Researcher: The target is the small subunit of nitrite reductase (NADH) from Actinomycetes, or possibly one domain of it: MSWVTVGHVRDLTPGEGRTFVVDGHQIAVFLLPDGSLRATAAVCPHKGGPLADGQIDSNVVVCPLHQYAFAFESGLCTTGEVEAVPVYAARLLNEEIHIRL

The starting binder is a nanobody, numbered sequentially rather than by an antibody scheme: QVQLQESGGGLVQAGGSLRLSCAGSGRTSSIVAMAWFRQAPGKEREFVSSIIIALGSTVYRDSVKGRFTIARDNAANAVYLQMNSLKPEDTAVYYCAARLDGETSRYWGQGTQVTVSS

A model of the two together, with the target as the first chain:
């Protein structure tokens, strides 16, 4: 498995997410206030809500459509019986955003 | 690898000031973000402030905005947290953390105690 470049760190804002398309995948990337990166599939498994527009804290993203929360570490829904969202390792390298698919 | 050592903690009266330092050694040129966290007894560790070097920006938790200032001293490979107008609720162990370029996890210091008395 190798890292894939999806964008530049200036495309991100602390506390917010942004959607990127790479190799046929729609990926939501989140920049946490402490400078950490998190990545999930961009589409909420419940009804297709846009996870990149969700509210976040250090542990979860909240889908804006029906407010289900998904853990960044596991992708598991913490607030209901919704299937997990795929999650991906993310890092900065030379100011670029890398995702491990 | 990077090693982080906090200093500057102590006992101070409410309304006073302290300046915390975090000195780094090792691969300090690869640091892309540095942050301060704190943990009060019986509570979870919480974010206080960060310098996100890759963006050239600083971030603060709402409860410390306007009172705390984070700054980096490039020459000393150090990060400082200037804490003004301290309140008893700022009492905690303060931890420095860093993320390195190309890595996904953080490095932590050992912590320095800050105690604010009324």
């Amino acid at each position: 498995m190798s890292w894939v470049t999806v964008g530049h760190v200036r495309d991100l804002t602390p506390g917010e997410g942004r959607t990127f398309v790479v190799d046929g995948h729609q990926i939501a990337v989140f920049l946490l206030p402490d400078g950490s990166l998190r990545a999930t599939a961009a589409v909420c498994p419940h009804k297709g809500g846009p996870l990149a527009d969700g509210q976040i804290d250090s542990n979860v993203v909240v889908c804006p459509l029906h407010q289900y929360a998904f853990a960044f570490e596991s992708g598991l829904c913490t607030t209901g019986e919704v299937e997990a969202v795929p999650v991906y390792a993310a890092r900065l390298l030379n100011e670029e955003i890398h995702i491990r698919l | 690898q990077v090693q982080l050592q906090e200093s500057g903690g102590g006992l101070v009266q409410a309304g006073g000031s302290l300046r915390l330092s975090c000195a780094g050694s090792g691969r300090t040129s690869s640091i892309v973000a540095m942050a301060w966290f704190r943990q009060a007894p019986g509570k979870e560790r919480e974010f206080v402030s960060s310098i996100i070097i890759a963006l050239g920006s600083t971030v603060y938790r709402d409860s410390v905005k306007g009172r705390f200032t984070i700054a980096r001293d490039n020459a000393a490979n150090a990060v400082y947290l200037q804490m003004n107008s301290l309140k008893p609720e700022d009492t905690a162990v303060y931890y420095c953390a860093a993320r390195l370029d190309g890595e996904t996890s953080r490095y932590w210091g050992q912590g320095t105690q800050v105690t604010v008395s009324s």

Where is the site?

Modeller: It spans the target's P33–D34 loop and neighbouring G35 and S36, along with W3, V9, P14 and the stretch from L92 to E95. All structures and binding effects here, however plausible, are computed rather than measured.

Researcher: The binder's R106, in CDR3, forms a salt bridge with target D34. Does R106V make the association less stable?

Modeller: Yes, it is predicted to be far less stable. No reliable pose emerges. The lost charge pair may contribute, or valine's short, branched shape may fit poorly.

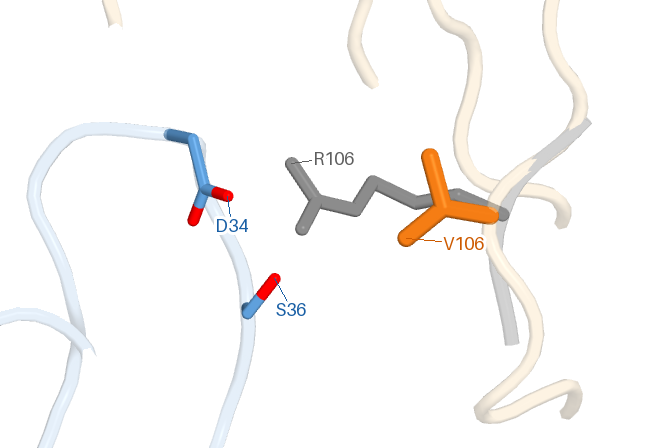
R106V is overlaid on the earlier pose, with the old side chain gray, the new one orange, and target D34 and S36 blue. Only one of the repeated predictions is pictured each time, with dashes for its possible hydrogen bonds; the description keeps to bonds found in a majority of the models.

Researcher: S57, in CDR2, has no lasting contact with the target. Would S57T strengthen the grip?

Modeller: Yes, predicted binding strengthens greatly, and this mutant becomes the reference on which further mutations build. T57 only grazes target P14, but binder A35 now meets target D34, and binder L55 meets target R10. The extra methyl may help indirectly by settling CDR2.

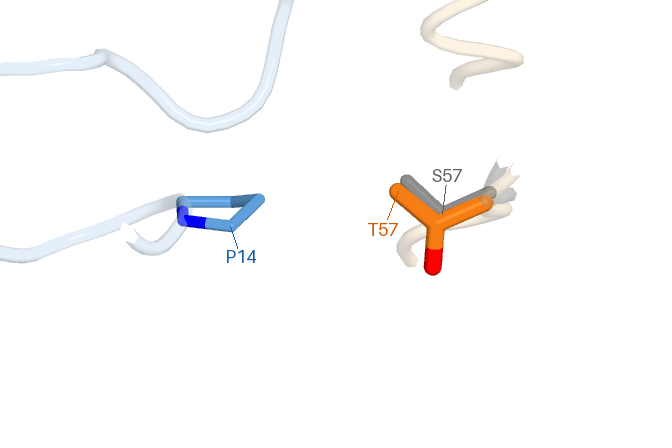
S57T is shown with target P14.

Researcher: CDR2's I52 rests against target P14 and G35. Does I52W lose or gain affinity relative to the reference?

Modeller: It loses a great deal of predicted affinity. The binder's placement becomes uncertain, perhaps because the indole is too bulky here.

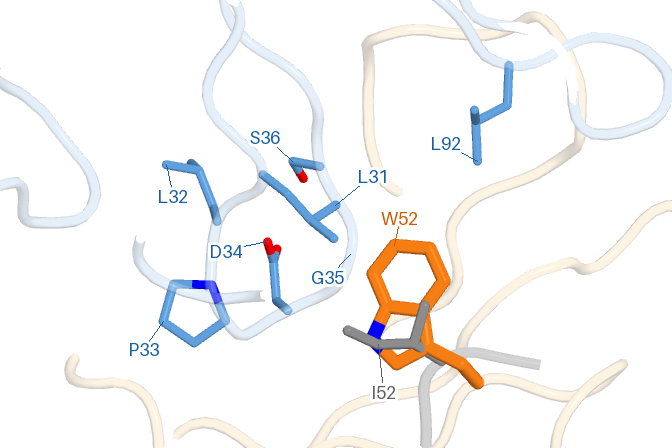
I52W is overlaid on the earlier pose near target L31 to S36 and L92.

Researcher: CDR2's A54 touches target V9. Say whether A54G hurts or helps.

Modeller: Neither, as modelled, so alanine stays. Glycine just brushes target V9 and E95, while binder R99 picks up target G35. The methyl seems to contribute little.

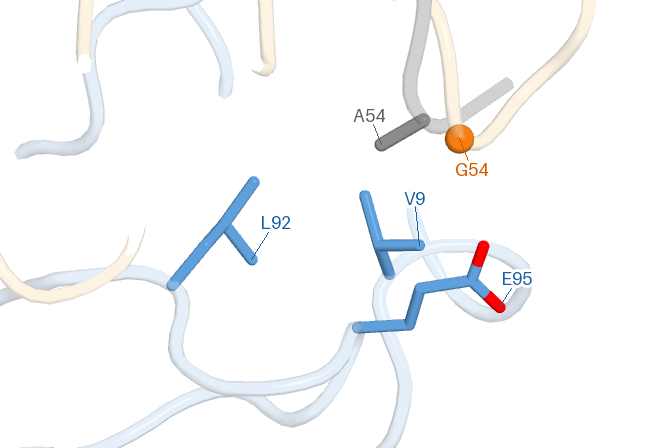
A54G is shown with target V9, L92 and E95.

Researcher: CDR3's D101 lies against target L93 and hydrogen-bonds to the backbone of N94. Does binding survive D101S intact?

Modeller: No, it is predicted to weaken sharply, with no dependable pose. Serine can hydrogen-bond, but may be too short to reach that backbone.

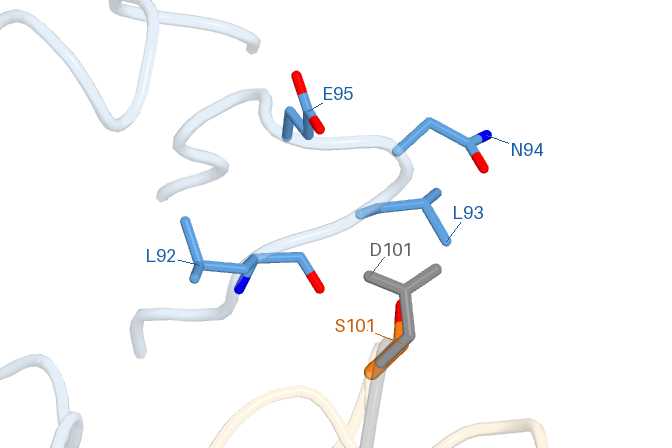
D101S is overlaid on the earlier pose near target L92 to E95.

Researcher: Does D101P, replacing the same aspartate beside target L93 and N94, destabilize the association?

Modeller: Yes, severely, in the prediction. The pose is again unresolved. Proline cannot supply a side-chain hydrogen bond, and its ring may distort CDR3.

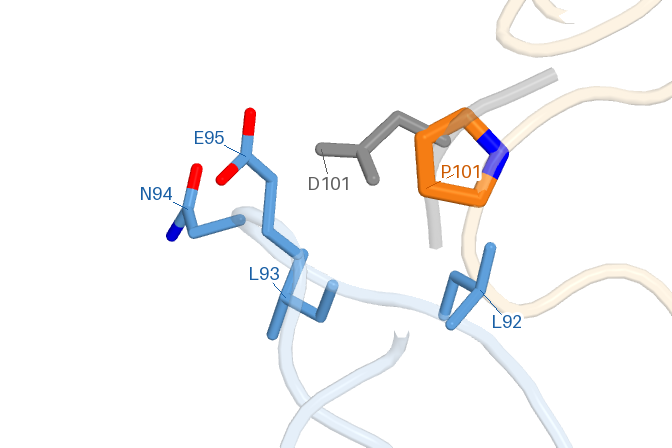
D101P is overlaid on the earlier pose near target L92 to E95.

Researcher: Would A54Y, at the alanine touching target V9, tighten the grip?

Modeller: No, predicted binding stays roughly where it was, and the reference stands. Tyrosine contacts target V9, G35 and L92 and hydrogen-bonds to G35's backbone. Binder V32 also reaches target L92, but binder L55 leaves target R10. Added contacts need not bring a net benefit.

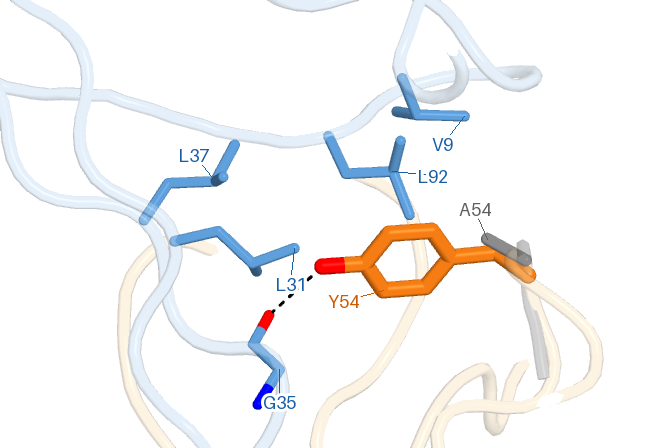
A54Y is shown with target V9, G35 and L92.

Researcher: I52F replaces the isoleucine against target P14 and G35. Is affinity lost or gained?

Modeller: Much of the predicted affinity is lost. No convincing arrangement appears, suggesting that a flat ring substitutes poorly for isoleucine despite being hydrophobic.

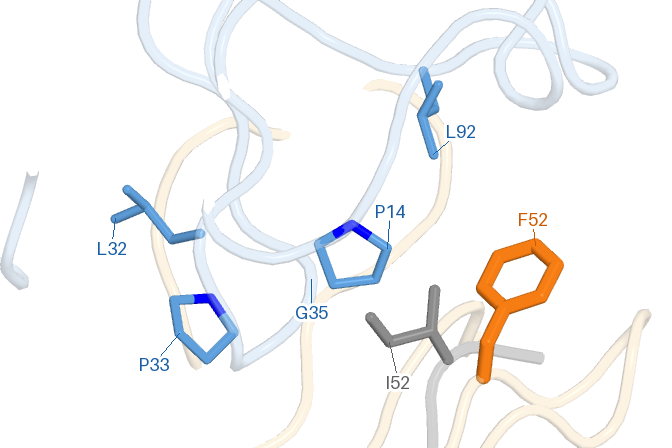
I52F is overlaid on the earlier pose near target P14, P33 and G35.

Researcher: Does I52K, at that same contact with target P14 and G35, hurt or help?

Modeller: It hurts predicted binding badly. The pose is uncertain, but burying a charge against this nonpolar patch is probably costly.

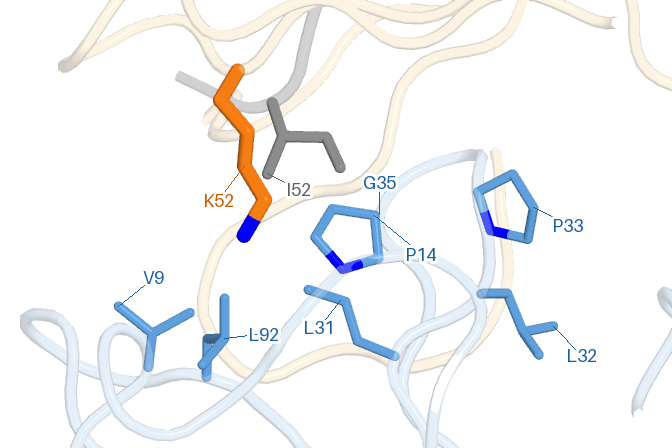
I52K is overlaid on the earlier pose near target V9, P14 and G35.

Researcher: CDR3's R99 touches and hydrogen-bonds to target S36, close to target R38. Does binding survive R99I?

Modeller: Yes, and it is predicted to improve, so the reference now carries S57T/R99I. Isoleucine nestles against target G35 and S36. Relief of the repulsion between the arginines, together with this packing, plausibly outweighs the lost hydrogen bond.

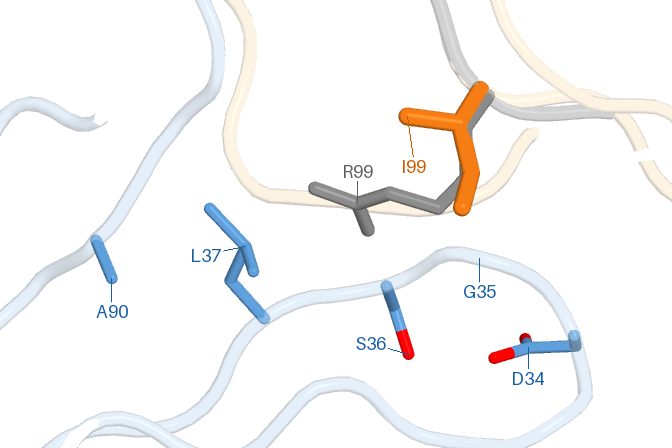
R99I is shown with target D34, G35 and S36.

Researcher: In this reference, binder I52 still meets target P14 and G35. Does I52F make this complex less stable?

Modeller: Yes, computed stability falls steeply. The ring touches target P14, L31, P33 and G35, while binder A54 loses target V9. Accommodating it may displace CDR2.

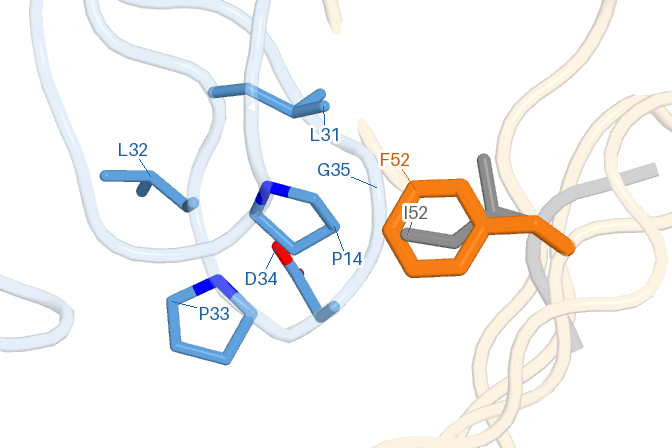
I52F is shown with target P14, L31, P33 and G35.

Researcher: CDR2's S50 hydrogen-bonds to the backbone of target P33 and sits against D34. Would S50N strengthen the hold?

Modeller: No, the predicted hold is far weaker. Asparagine keeps both interactions, but binder A35 loses target D34, and binder A54 trades target V9 for E95. The larger side chain may nudge the surfaces out of alignment.

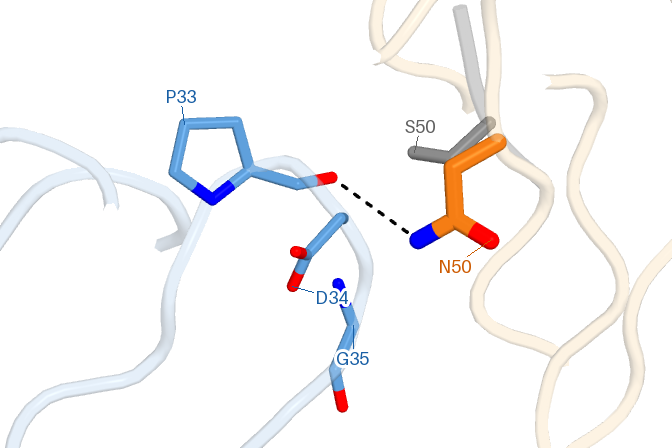
S50N is shown with target P33, D34 and G35.

Researcher: Binder R106 lies against target D34 in a salt bridge, but also near the like-charged target R38. Does R106L lose or gain affinity?

Modeller: Neither is predicted, so arginine stays. Leucine hardly reaches D34, which suggests the bridge is dispensable here, its loss perhaps offset by reduced repulsion. Valine's different result could reflect either its shape or the absence of S57T/R99I.

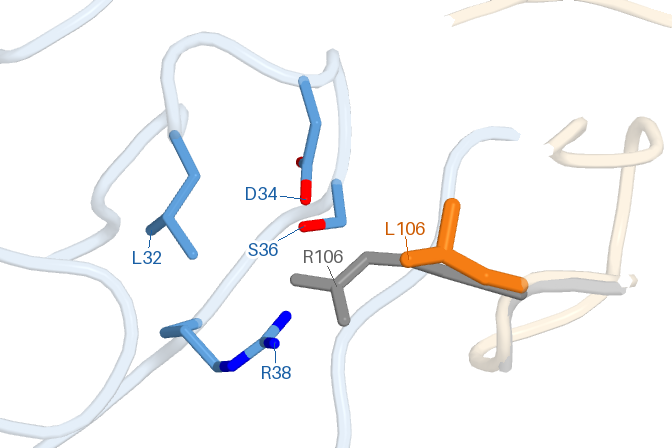
R106L is shown with target D34 and R38.

Researcher: Say whether S50G, replacing the serine that engages target P33 and D34, hurts or helps.

Modeller: Neither, by prediction, and serine is kept. Glycine only skims P33, binder I52 gains target L31, and binder A54 loses target V9. Considered alongside asparagine, this suggests that small size matters more than the hydrogen bond.

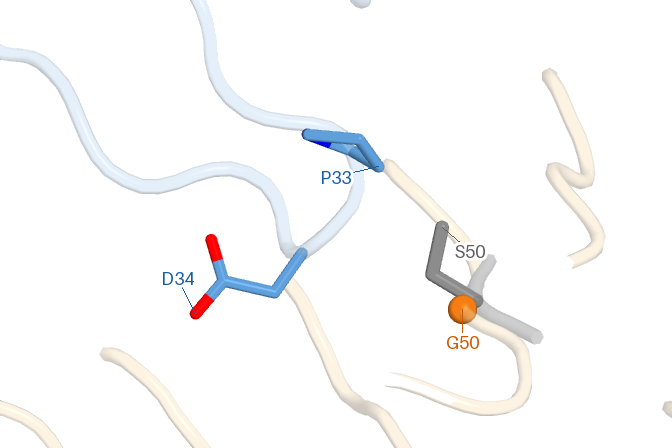
S50G is shown with target P33 and D34.

Researcher: The binder's A33, in CDR1, makes glancing contact with target D34 and G35. Does binding come through A33Y intact?

Modeller: No, modelled binding weakens greatly. Tyrosine hydrogen-bonds to D34's backbone and leans on G35, but binder A35 and F37 lose D34, and binder S50 loses its bond to target P33. The ring probably wedges that target loop away.

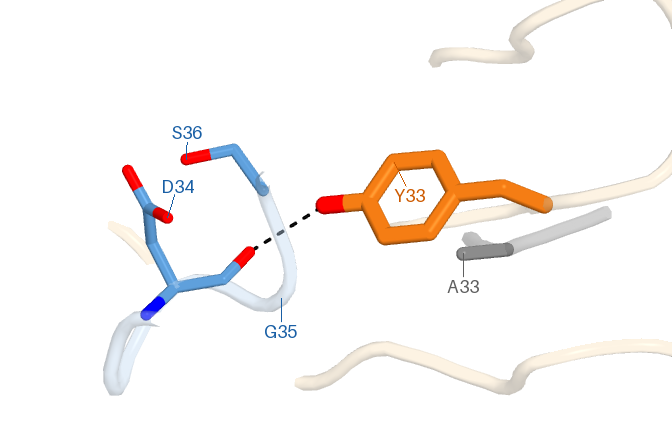
A33Y is shown with target D34, G35 and S36.

Researcher: Does I52S, at the isoleucine on target P14 and G35, make the association less stable?

Modeller: Yes, it is expected to be much less stable. Serine holds no persistent contact, and binder A54 loses target V9. It seems too small and polar to fill isoleucine's place.

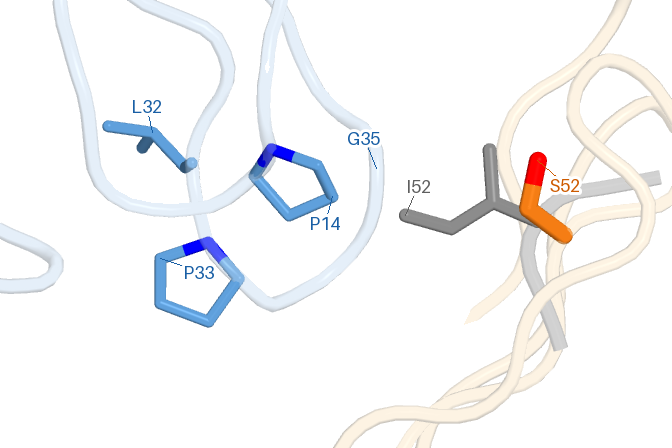
I52S is shown with target P14, P33 and G35.

Researcher: Which design is best overall?

Modeller: S57T/R99I, which has a confidently modelled interface and is predicted to bind far better than the start: QVQLQESGGGLVQAGGSLRLSCAGSGRTSSIVAMAWFRQAPGKEREFVSSIIIALGTTVYRDSVKGRFTIARDNAANAVYLQMNSLKPEDTAVYYCAAILDGETSRYWGQGTQVTVSS

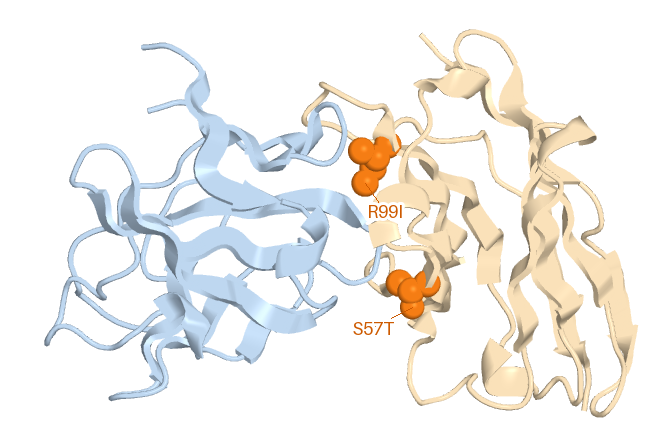
The whole complex shows the target in pale blue and the binder in pale orange, with the S57T/R99I side chains as orange spheres.

Researcher: What does this target want from a binder?

Modeller: The predictions favor a close fit around target P33 and D34, supplied by binder A35, F37, F47, S50 and V59, with small side chains at binder positions 33 and 50. Binder I52 and L55 cover target P14, and isoleucine at 52 beats every aromatic, charged or small polar replacement tried. Threonine is preferred to serine at 57.

In CDR3, they favor isoleucine over arginine at 99, near target R38, and aspartate at 101 to reach the backbone of target N94. Binder G102 bonds backbone to backbone with target L92, and binder T104 touches target W3, though neither is tested by mutation. Binder position 54 tolerates glycine or tyrosine, and 106 accepts leucine alongside S57T/R99I. The predictions argue against valine at 106, serine or proline at 101, and added bulk around the target's P33–G35 turn, even when it brings new contacts.